Shaping an antibody interface against a Chloroflexota ester cyclase

How should a binder cover a surface that is both charged and greasy? This site on an ester cyclase from Chloroflexota is largely a loop, with valine, prolines and exposed backbone groups set among arginine and lysine side chains. Those side chains are themselves mixed in character, each carrying a positive charge on a hydrocarbon stem. Our binder is an antibody Fv. Nothing here has been assayed, and all structures and effects on binding are a model's predictions.

Target sequence: MSESMTRFMTDLLEAWNTHDVERVVTFYAPEYEGVDVAQASPQYGPQGIRQMVTWYWRAFPDLHFSGDEIIVDGNRVVLIWTAHGTHQGVLMKIPPTGRPVNVRGVSRLTMKGGKIANALYIWDVAGLLRAIGLLPELVA

Starting Fv: VH: QITLKESGPTLVKPTQTLTLTCTVSGFSLTRYDVHWIRQPPGKALEWLGVITDDGSTTYNAAFMSRLTITKDNSKNQVVLTMNNMDPVDTATYYCARISIEERAFYYWGQGTLVTVSS VL: DIQMTQSPSSLSASVGDRVTITCKASQDIEEFVAWYQQKPGKAPKLLIYDADDRATGVPDRFSGSGYGTDFTFTISSLQPEDIATYFCQQLESFPFTFGQGTKLEIK

Computed backbone of the complex, before any changes:
């Protein structure tokens, strides 16, 4: 159970790192609902995932995720990740800057029938804004 | 008052290396990115590349094999170097900066025409 | 790379006329388009950003509209000092790319 879920999450990250949208959407249920704290509306179904990955991959064509920790509790999985990328396309109305980004985030997933049925994505949006020059560094 | 000003040779022979200097005033190169953009006579502007406040560079792939952008923060200078110049590289060369408010190129140097003649 | 196709390439109009220039992007760039004015021997001057917002100091006779791939730039009442070449530019992704320009002349 925990070992198979760890394998599933590893395969999910690998799929995200291929930038192959059709491979990524196979991990998500038809009834999928996801919330990303950076977006105004939830994502629904495989089409919602396509929209989300397109938005982030446009901004960061080299986006890469590392899995830092996986916590499993029944049908809920928490993945702590680190994301790296270079800002080469528009993000949140900001034109590309060419700046590298390195941010951490958390994905809480609910599994159903071997697929992701729900997700909550909480990540360091302020850290991203600082990395691309929109916020000052916090000191002392 | 924010200003940018290009300086360097106005005539270069084919195969030579072009070096242009953008001298900035009214803002710090440790806080803002500077772009290089050129305009061949009678043609569209071409974006060449950018150097960021931390010194990272991104180049237009069409030019990246011969293009280098560097800077000296203490001298307020950004330097464009382009190897192996050809007559098609004849253009007015600009340095420019994106403004925070408009998120577009609000600040431009006056430009310098570089002629490449055999 | 994103191609910006601008039309017409040149335009003659009388003072007081409404002038319209169009720009088409080769792919969806949402609102991330800017318009510039360039007079002979001078650097471009930013007029419009985000498709429809006027830059600081730009008179309200200049306006823009559009979303996605099709963009329009308008001068509502042409003035003698508006003789220039006008360019669109996309800022959606690197490399930044520009339209070929529209040369505007007064009859």
């Amino acid at each position: 159970m925990s070992e198979s879920m760890t394998r599933f999450m590893t395969d999910l990250l690998e799929a995200w790192n291929t930038h192959d949208v059709e491979r990524v959407v196979t991990f998500y249920a038809p009834e999928y609902e996801g919330v990303d704290v950076a977006q105004a509306s939830p994502q629904y179904g495989p089409q919602g995932i396509r929209q989300m990955v397109t938005w982030y991959w446009r901004a960061f064509p080299d986006l890469h995720f590392s899995g830092d920790e996986i916590i499993v509790d029944g049908n809920r999985v928490v993945l702590i990740w680190t994301a790296h990328g270079t800002h080469q396309g528009v993000l949140m109305k900001i034109p590309p800057t060419g700046r590298p980004v390195n941010v951490r985030g958390v994905s809480r997933l609910t599994m159903k029938g071997g697929k992701i049925a729900n997700a909550l994505y909480i990540w360091d949006v302020a850290g991203l804004l600082r990395a691309i020059g929109l916020l000052p560094e916090l000191v002392a | 008052q924010i200003t940018l000003k290009e300086s360097g040779p106005t005539l270069v022979k084919p195969t030579q290396t072009l070096t242009l200097t953008c001298t900035v005033s009214g803002f710090s190169l440790t806080r803002y990115d500077v772009h290089w953009i050129r305009q061949p006579p009678g043609k569209a502007l071409e974006w060449l590349g950018v150097i960021t406040d931390d010194g990272s560079t991104t180049y237009n792939a069409a030019f990246m094999s011969r293009l280098t952008i560097t800077k000296d923060n203490s001298k307020n200078q950004v330097v464009l170097t382009m190897n192996n110049m050809d007559p098609v590289d004849t253009a007015t060369y600009y340095c420019a900066r994106i403004s925070i408010e408009e998120r577009a190129f609000y600040y431009w140097g006056q430009g310098t025409l570089v002629t490449v003649s055999s | 790379d994103i191609q910006m196709t601008q039309s017409p390439s040149s335009l003659s109009a009388s003072v007081g006329d409404r002038v319209t220039i169009t720009c088409k992007a080769s792919q969806d760039i949402e609102e991330f388009v800017a318009w510039y004015q360039q007079k002979p021997g001078k650097a471009p001057k930013l007029l419009i950003y985000d498709a429809d917002d006027r830059a600081t100091g730009v008179p309200d006779r200049f306006s823009g509209s559009g979303y996605g791939t099709d963009f329009t730039f308008t001068i509502s009442s042409l003035q003698p000092e508006d003789i220039a070449t006008y360019f669109c530019q996309q800022l959606e992704s690197f490399p930044f790319t520009f339209g070929q320009g529209t040369k505007l002349e007064i009859k």

Numbering is sequential along each chain and follows no antibody scheme. At the start, light-chain Phe32, Leu91, Glu92, Phe94 and Phe96 and heavy-chain Arg103 meet the target loop. Light-chain Glu30 and Glu92 pair with target Arg58, light-chain Glu31 with target Lys93, and heavy-chain Asp33 and Asp53 with target Arg99. Each step makes a substitution in the current lead, the best design so far, and is judged against it.

We begin with light-chain L91F, in CDR-L3, which leaves predicted binding about the same. Leucine rests against target Pro95, and phenylalanine does likewise. The larger ring finds no new partner, and the starting design remains the current lead.

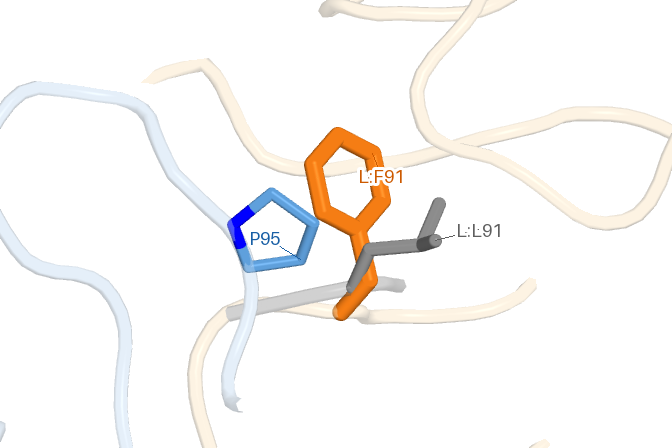
Light-chain L91F beside target Pro95, with the old side chain in gray, the new one in orange and the target in blue. Only one of the repeated predictions is pictured each time, with dashes for its possible hydrogen bonds; the text counts only contacts that most of the models share.

With light-chain E30K, in CDR-L1, the Fv is predicted to bind far more weakly. The glutamate forms a salt bridge with Arg58, on a target helix, whereas the lysine variant cannot be placed with confidence. Repulsion between neighboring positive charges is the likely cause. Glutamate stays.

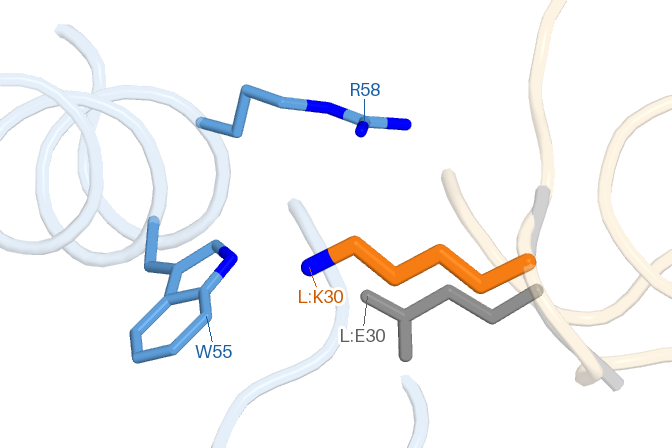
Light-chain E30K, shown with target Trp55 and Arg58.

Light-chain F32W, also in CDR-L1, is computed to be unfavorable. Phenylalanine lies against target Val90 and Lys93. Tryptophan yields no reliable structure, so we can only infer that its larger ring system fits poorly there. The substitution is dropped.

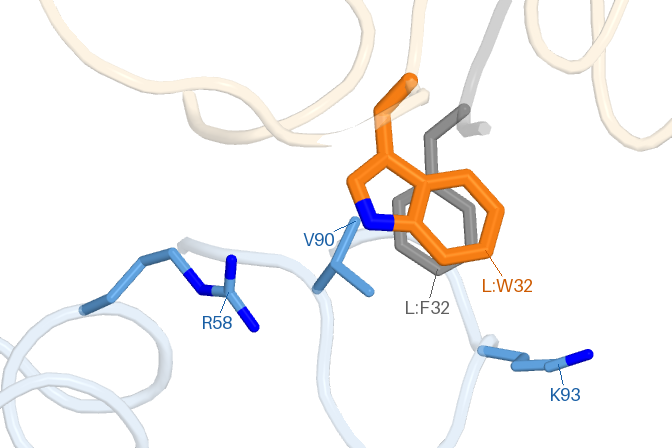
Light-chain F32W among target Arg58, Val90 and Lys93.

Next comes light-chain E92L, in CDR-L3, and the predicted effect is roughly neutral. Glutamate touches target Arg58 and Val90, forming a salt bridge with the arginine and a backbone-to-backbone hydrogen bond with the valine. Leucine gives up the salt bridge and keeps the rest. This suggests that the charge is dispensable, or that nonpolar contact makes up for it. The current lead is unchanged.

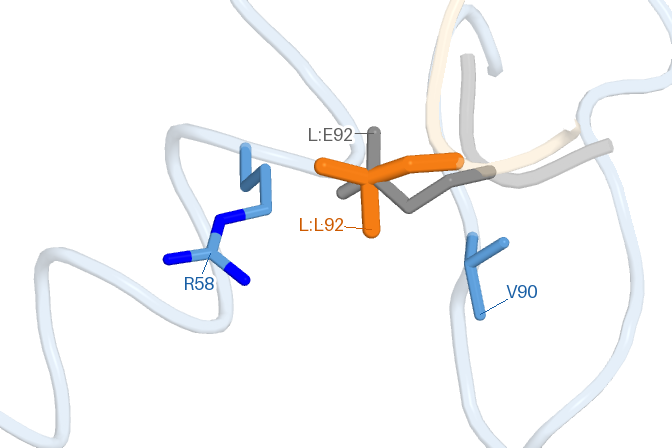
Light-chain E92L next to target Arg58 and Val90.

For light-chain F96I, further along CDR-L3, the predicted effect is negative. Phenylalanine sits against target Pro96, while the model is unsure how the isoleucine variant docks. Aromatic faces pair well with proline rings, and a shorter, branched side chain probably cannot reproduce that fit. Phenylalanine is retained.

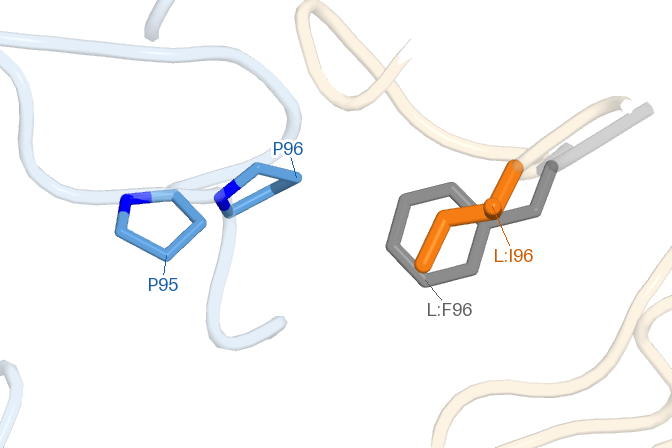
Light-chain F96I with target Pro95 and Pro96.

Light-chain F94Y, in the same CDR, is computed to be strongly unfavorable. The phenylalanine contacts target Gln88, Pro96 and Thr97, and its backbone hydrogen-bonds to that of Gln88. With tyrosine, no dependable arrangement emerges. The only addition is a hydroxyl, which may lack either room or a hydrogen-bonding partner. The substitution is not kept.

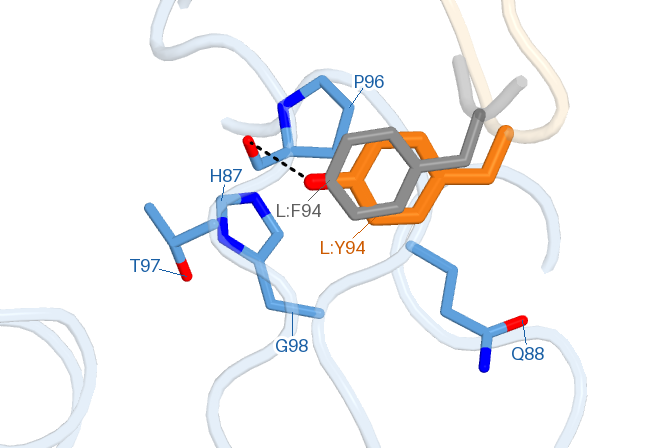
Light-chain F94Y amid target His87, Gln88, Pro96, Thr97 and Gly98.

Heavy-chain D54R, in CDR-H2, gives a design that is predicted to bind more tightly. Aspartate has no consistent contact with the target, but arginine forms a salt bridge with target Glu137. Elsewhere, light-chain Glu92 stops packing against target Val90. The longer, positive side chain plausibly helps by reaching an acidic group outside the main site. This design becomes the current lead.

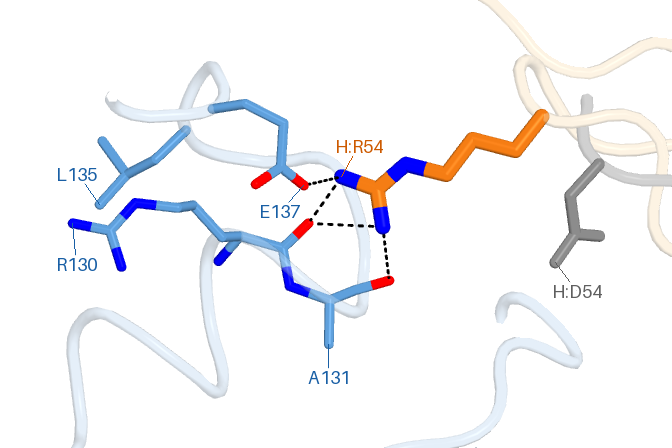
Heavy-chain D54R, drawn with target Arg130, Ala131, Leu135 and Glu137.

On that background, heavy-chain I98E, in CDR-H3, has a large negative predicted effect. Isoleucine only grazes target Pro95, and the glutamate variant has no trustworthy placement. So light a contact does not explain so large a loss. One possibility is that the carboxylate is stripped of water in nonpolar surroundings. Isoleucine stays.

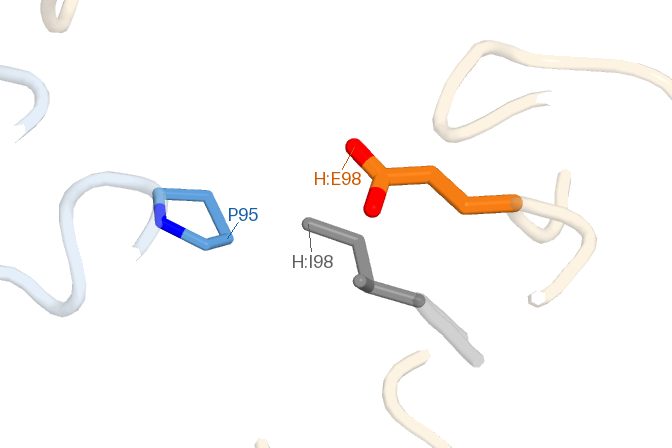
Heavy-chain I98E near target Pro95.

The light-chain F94S variant is predicted to bind much more weakly. In the current lead, this phenylalanine lies along target Pro96, Thr97 and Gly98 and keeps its backbone hydrogen bond to target Gln88. Serine leaves the model without a convincing complex. It could in principle make the same backbone bond, so the missing ring is the likelier problem. The variant is set aside.

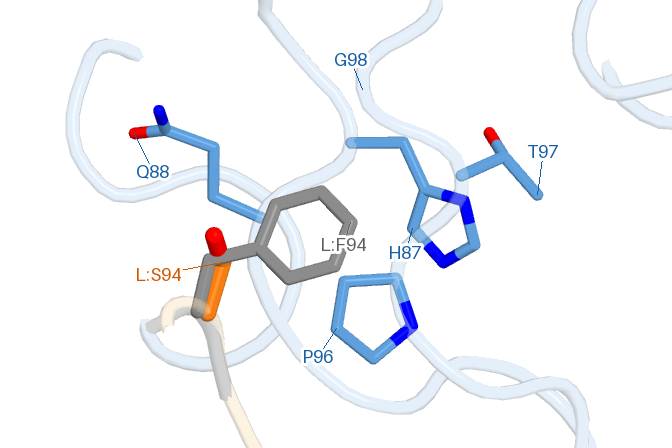
Light-chain F94S with target His87, Gln88, Pro96, Thr97 and Gly98.

Light-chain F96W is computed to be unfavorable. Tryptophan meets target Pro96, as phenylalanine does, but other contacts shift. Heavy-chain Thr58 gains a hydrogen bond to the backbone of target Gly98, while light-chain Leu91 loses its contact with target Pro95. The bulkier ring seems to displace nearby packing at a cost that the new bond does not repay. The current lead stands.

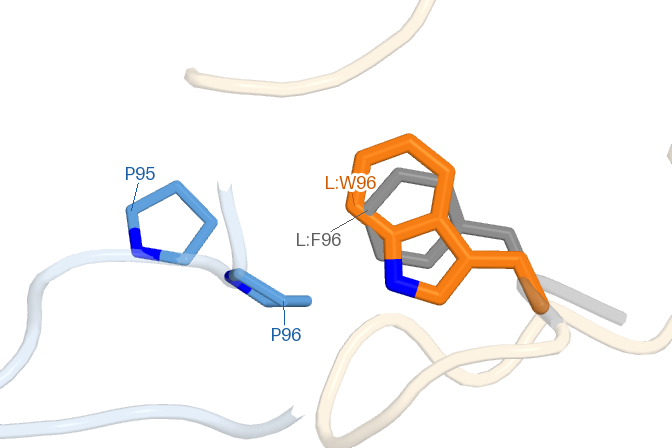
Light-chain F96W beside target Pro95 and Pro96.

Light-chain F94Y is now tried in the presence of heavy-chain Arg54, and the predicted effect is again strongly negative. Phenylalanine's fit against target Pro96, Thr97 and Gly98 gives way to an uncertain structure. Seeing this on both backgrounds supports the inference that the hydroxyl itself is poorly tolerated. Phenylalanine remains.

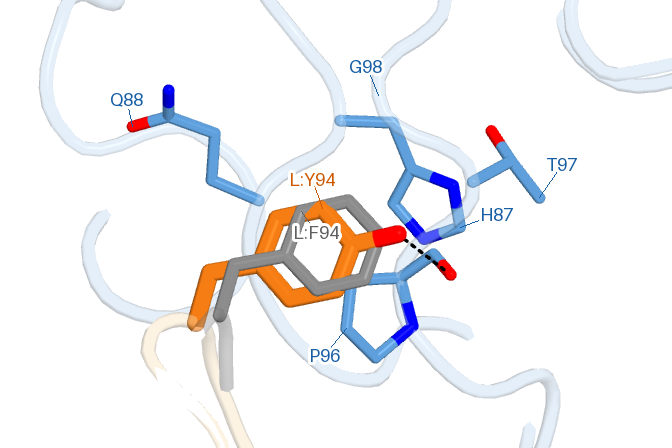
Light-chain F94Y in the design carrying heavy-chain Arg54, with target His87, Gln88, Pro96, Thr97 and Gly98.

With light-chain F96Y, the Fv is predicted to bind far more weakly. Phenylalanine covers target Pro96, but the tyrosine complex is too uncertain for its contacts to be read. Isoleucine, tryptophan and tyrosine all fall short here, which suggests a space suited to a plain phenyl ring in both shape and polarity. The current lead keeps that ring.

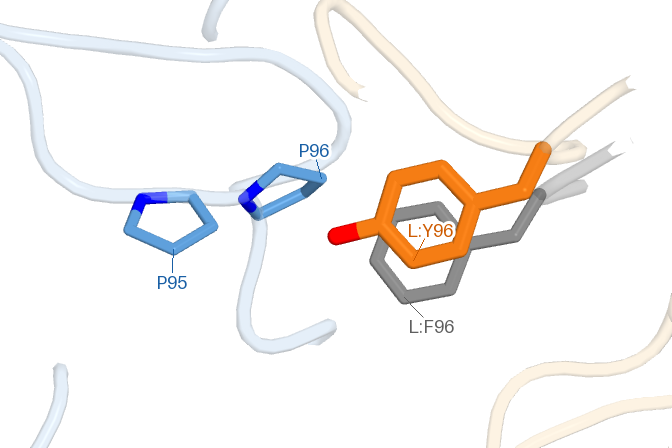
Light-chain F96Y next to target Pro95 and Pro96.

Light-chain E30Y makes little difference to predicted binding. Tyrosine trades the salt bridge with target Arg58 for packing against the same residue. Light-chain Asp28 also gains a backbone hydrogen bond to that arginine, and light-chain Phe94 loses contact with target Gly98. Taken with E30K, this implies that the position can do without a negative charge but tolerates a positive one poorly. Glutamate is carried forward.

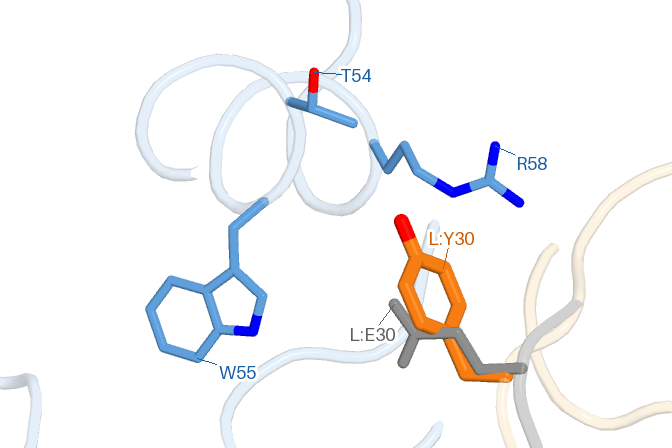
Light-chain E30Y, shown with target Thr54, Trp55 and Arg58.

The next step, light-chain E92F, is computed to be favorable. The salt bridge to target Arg58 disappears, while the packing against that arginine and the backbone hydrogen bond to target Val90 persist. Leucine is neutral here, albeit on an earlier background, so removing the charge is probably not the whole explanation. An aromatic face may suit the flat, cationic end of arginine, as in a cation–π interaction. This design becomes the current lead.

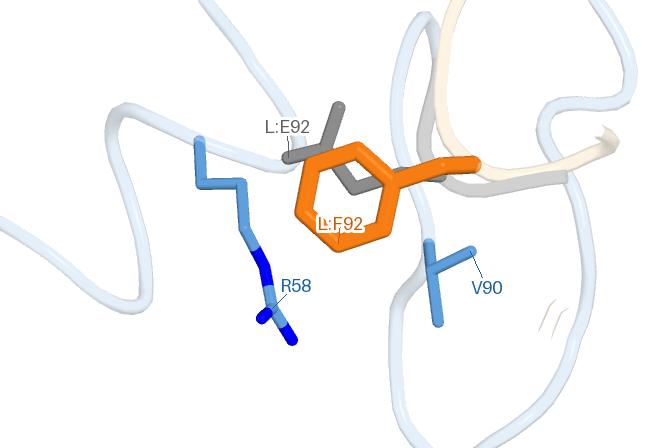
Light-chain E92F beside target Arg58 and Val90.

For heavy-chain D33V, in CDR-H1, the predicted effect is positive. Aspartate forms a salt bridge with Arg99, on a target strand, and valine replaces it with packing against that arginine. Heavy-chain Asp53 still supplies a countercharge. A second carboxylate may cost more to desolvate than it returns, whereas valine offers nonpolar contact without that penalty. The substitution is kept.

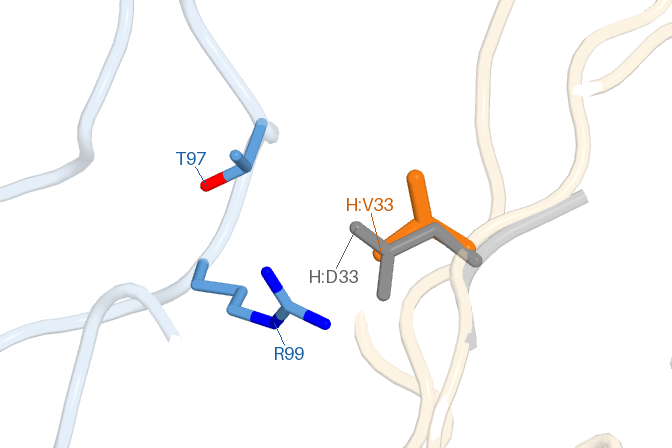
Heavy-chain D33V with target Thr97 and Arg99.

The best design overall therefore carries heavy-chain D33V and D54R and light-chain E92F. It is predicted to bind much more tightly than the starting Fv, and its interface is modelled with confidence. The salt bridge from heavy-chain Arg54 to target Glu137 is absent from its contacts, however, so that explanation for D54R remains tentative.

Final Fv: VH: QITLKESGPTLVKPTQTLTLTCTVSGFSLTRYVVHWIRQPPGKALEWLGVITDRGSTTYNAAFMSRLTITKDNSKNQVVLTMNNMDPVDTATYYCARISIEERAFYYWGQGTLVTVSS VL: DIQMTQSPSSLSASVGDRVTITCKASQDIEEFVAWYQQKPGKAPKLLIYDADDRATGVPDRFSGSGYGTDFTFTISSLQPEDIATYFCQQLFSFPFTFGQGTKLEIK

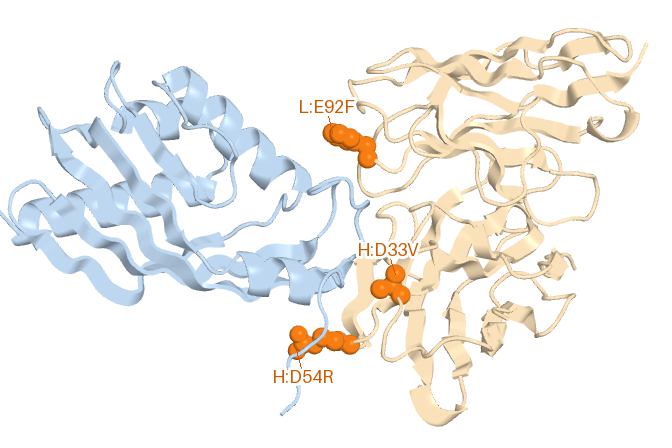
The whole final complex, with the target in pale blue, the binder in pale orange and the side chains that differ from the start as orange spheres.

What does this target want from a binder? Over the loop, the predictions favor closely fitted nonpolar side chains: light-chain Phe94 along target Pro96 to Gly98, light-chain Phe96 on target Pro96, light-chain Phe32 against target Val90 and Lys93, and heavy-chain Ile98 beside target Pro95. Light-chain position 91 accepts either leucine or phenylalanine. The favored design also keeps hydrogen bonds to the backbone of target Gln88, Val90 and Lys93, made by light-chain Phe94, light-chain Phe92 and heavy-chain Arg103 respectively.

Around each target arginine, the predictions favor an acidic partner together with a packing partner. Target Arg58 takes light-chain Glu30, for which tyrosine is a comparable alternative in the design tested, and the aromatic light-chain Phe92. Target Arg99 takes heavy-chain Asp53 and the small, nonpolar heavy-chain Val33. At heavy-chain position 54, arginine is preferred to aspartate. The predictions argue against a positive charge at light-chain position 30, a carboxylate at heavy-chain position 98, a larger ring at light-chain position 32 or 96, and removing the ring or adding a hydroxyl at light-chain position 94 or 96.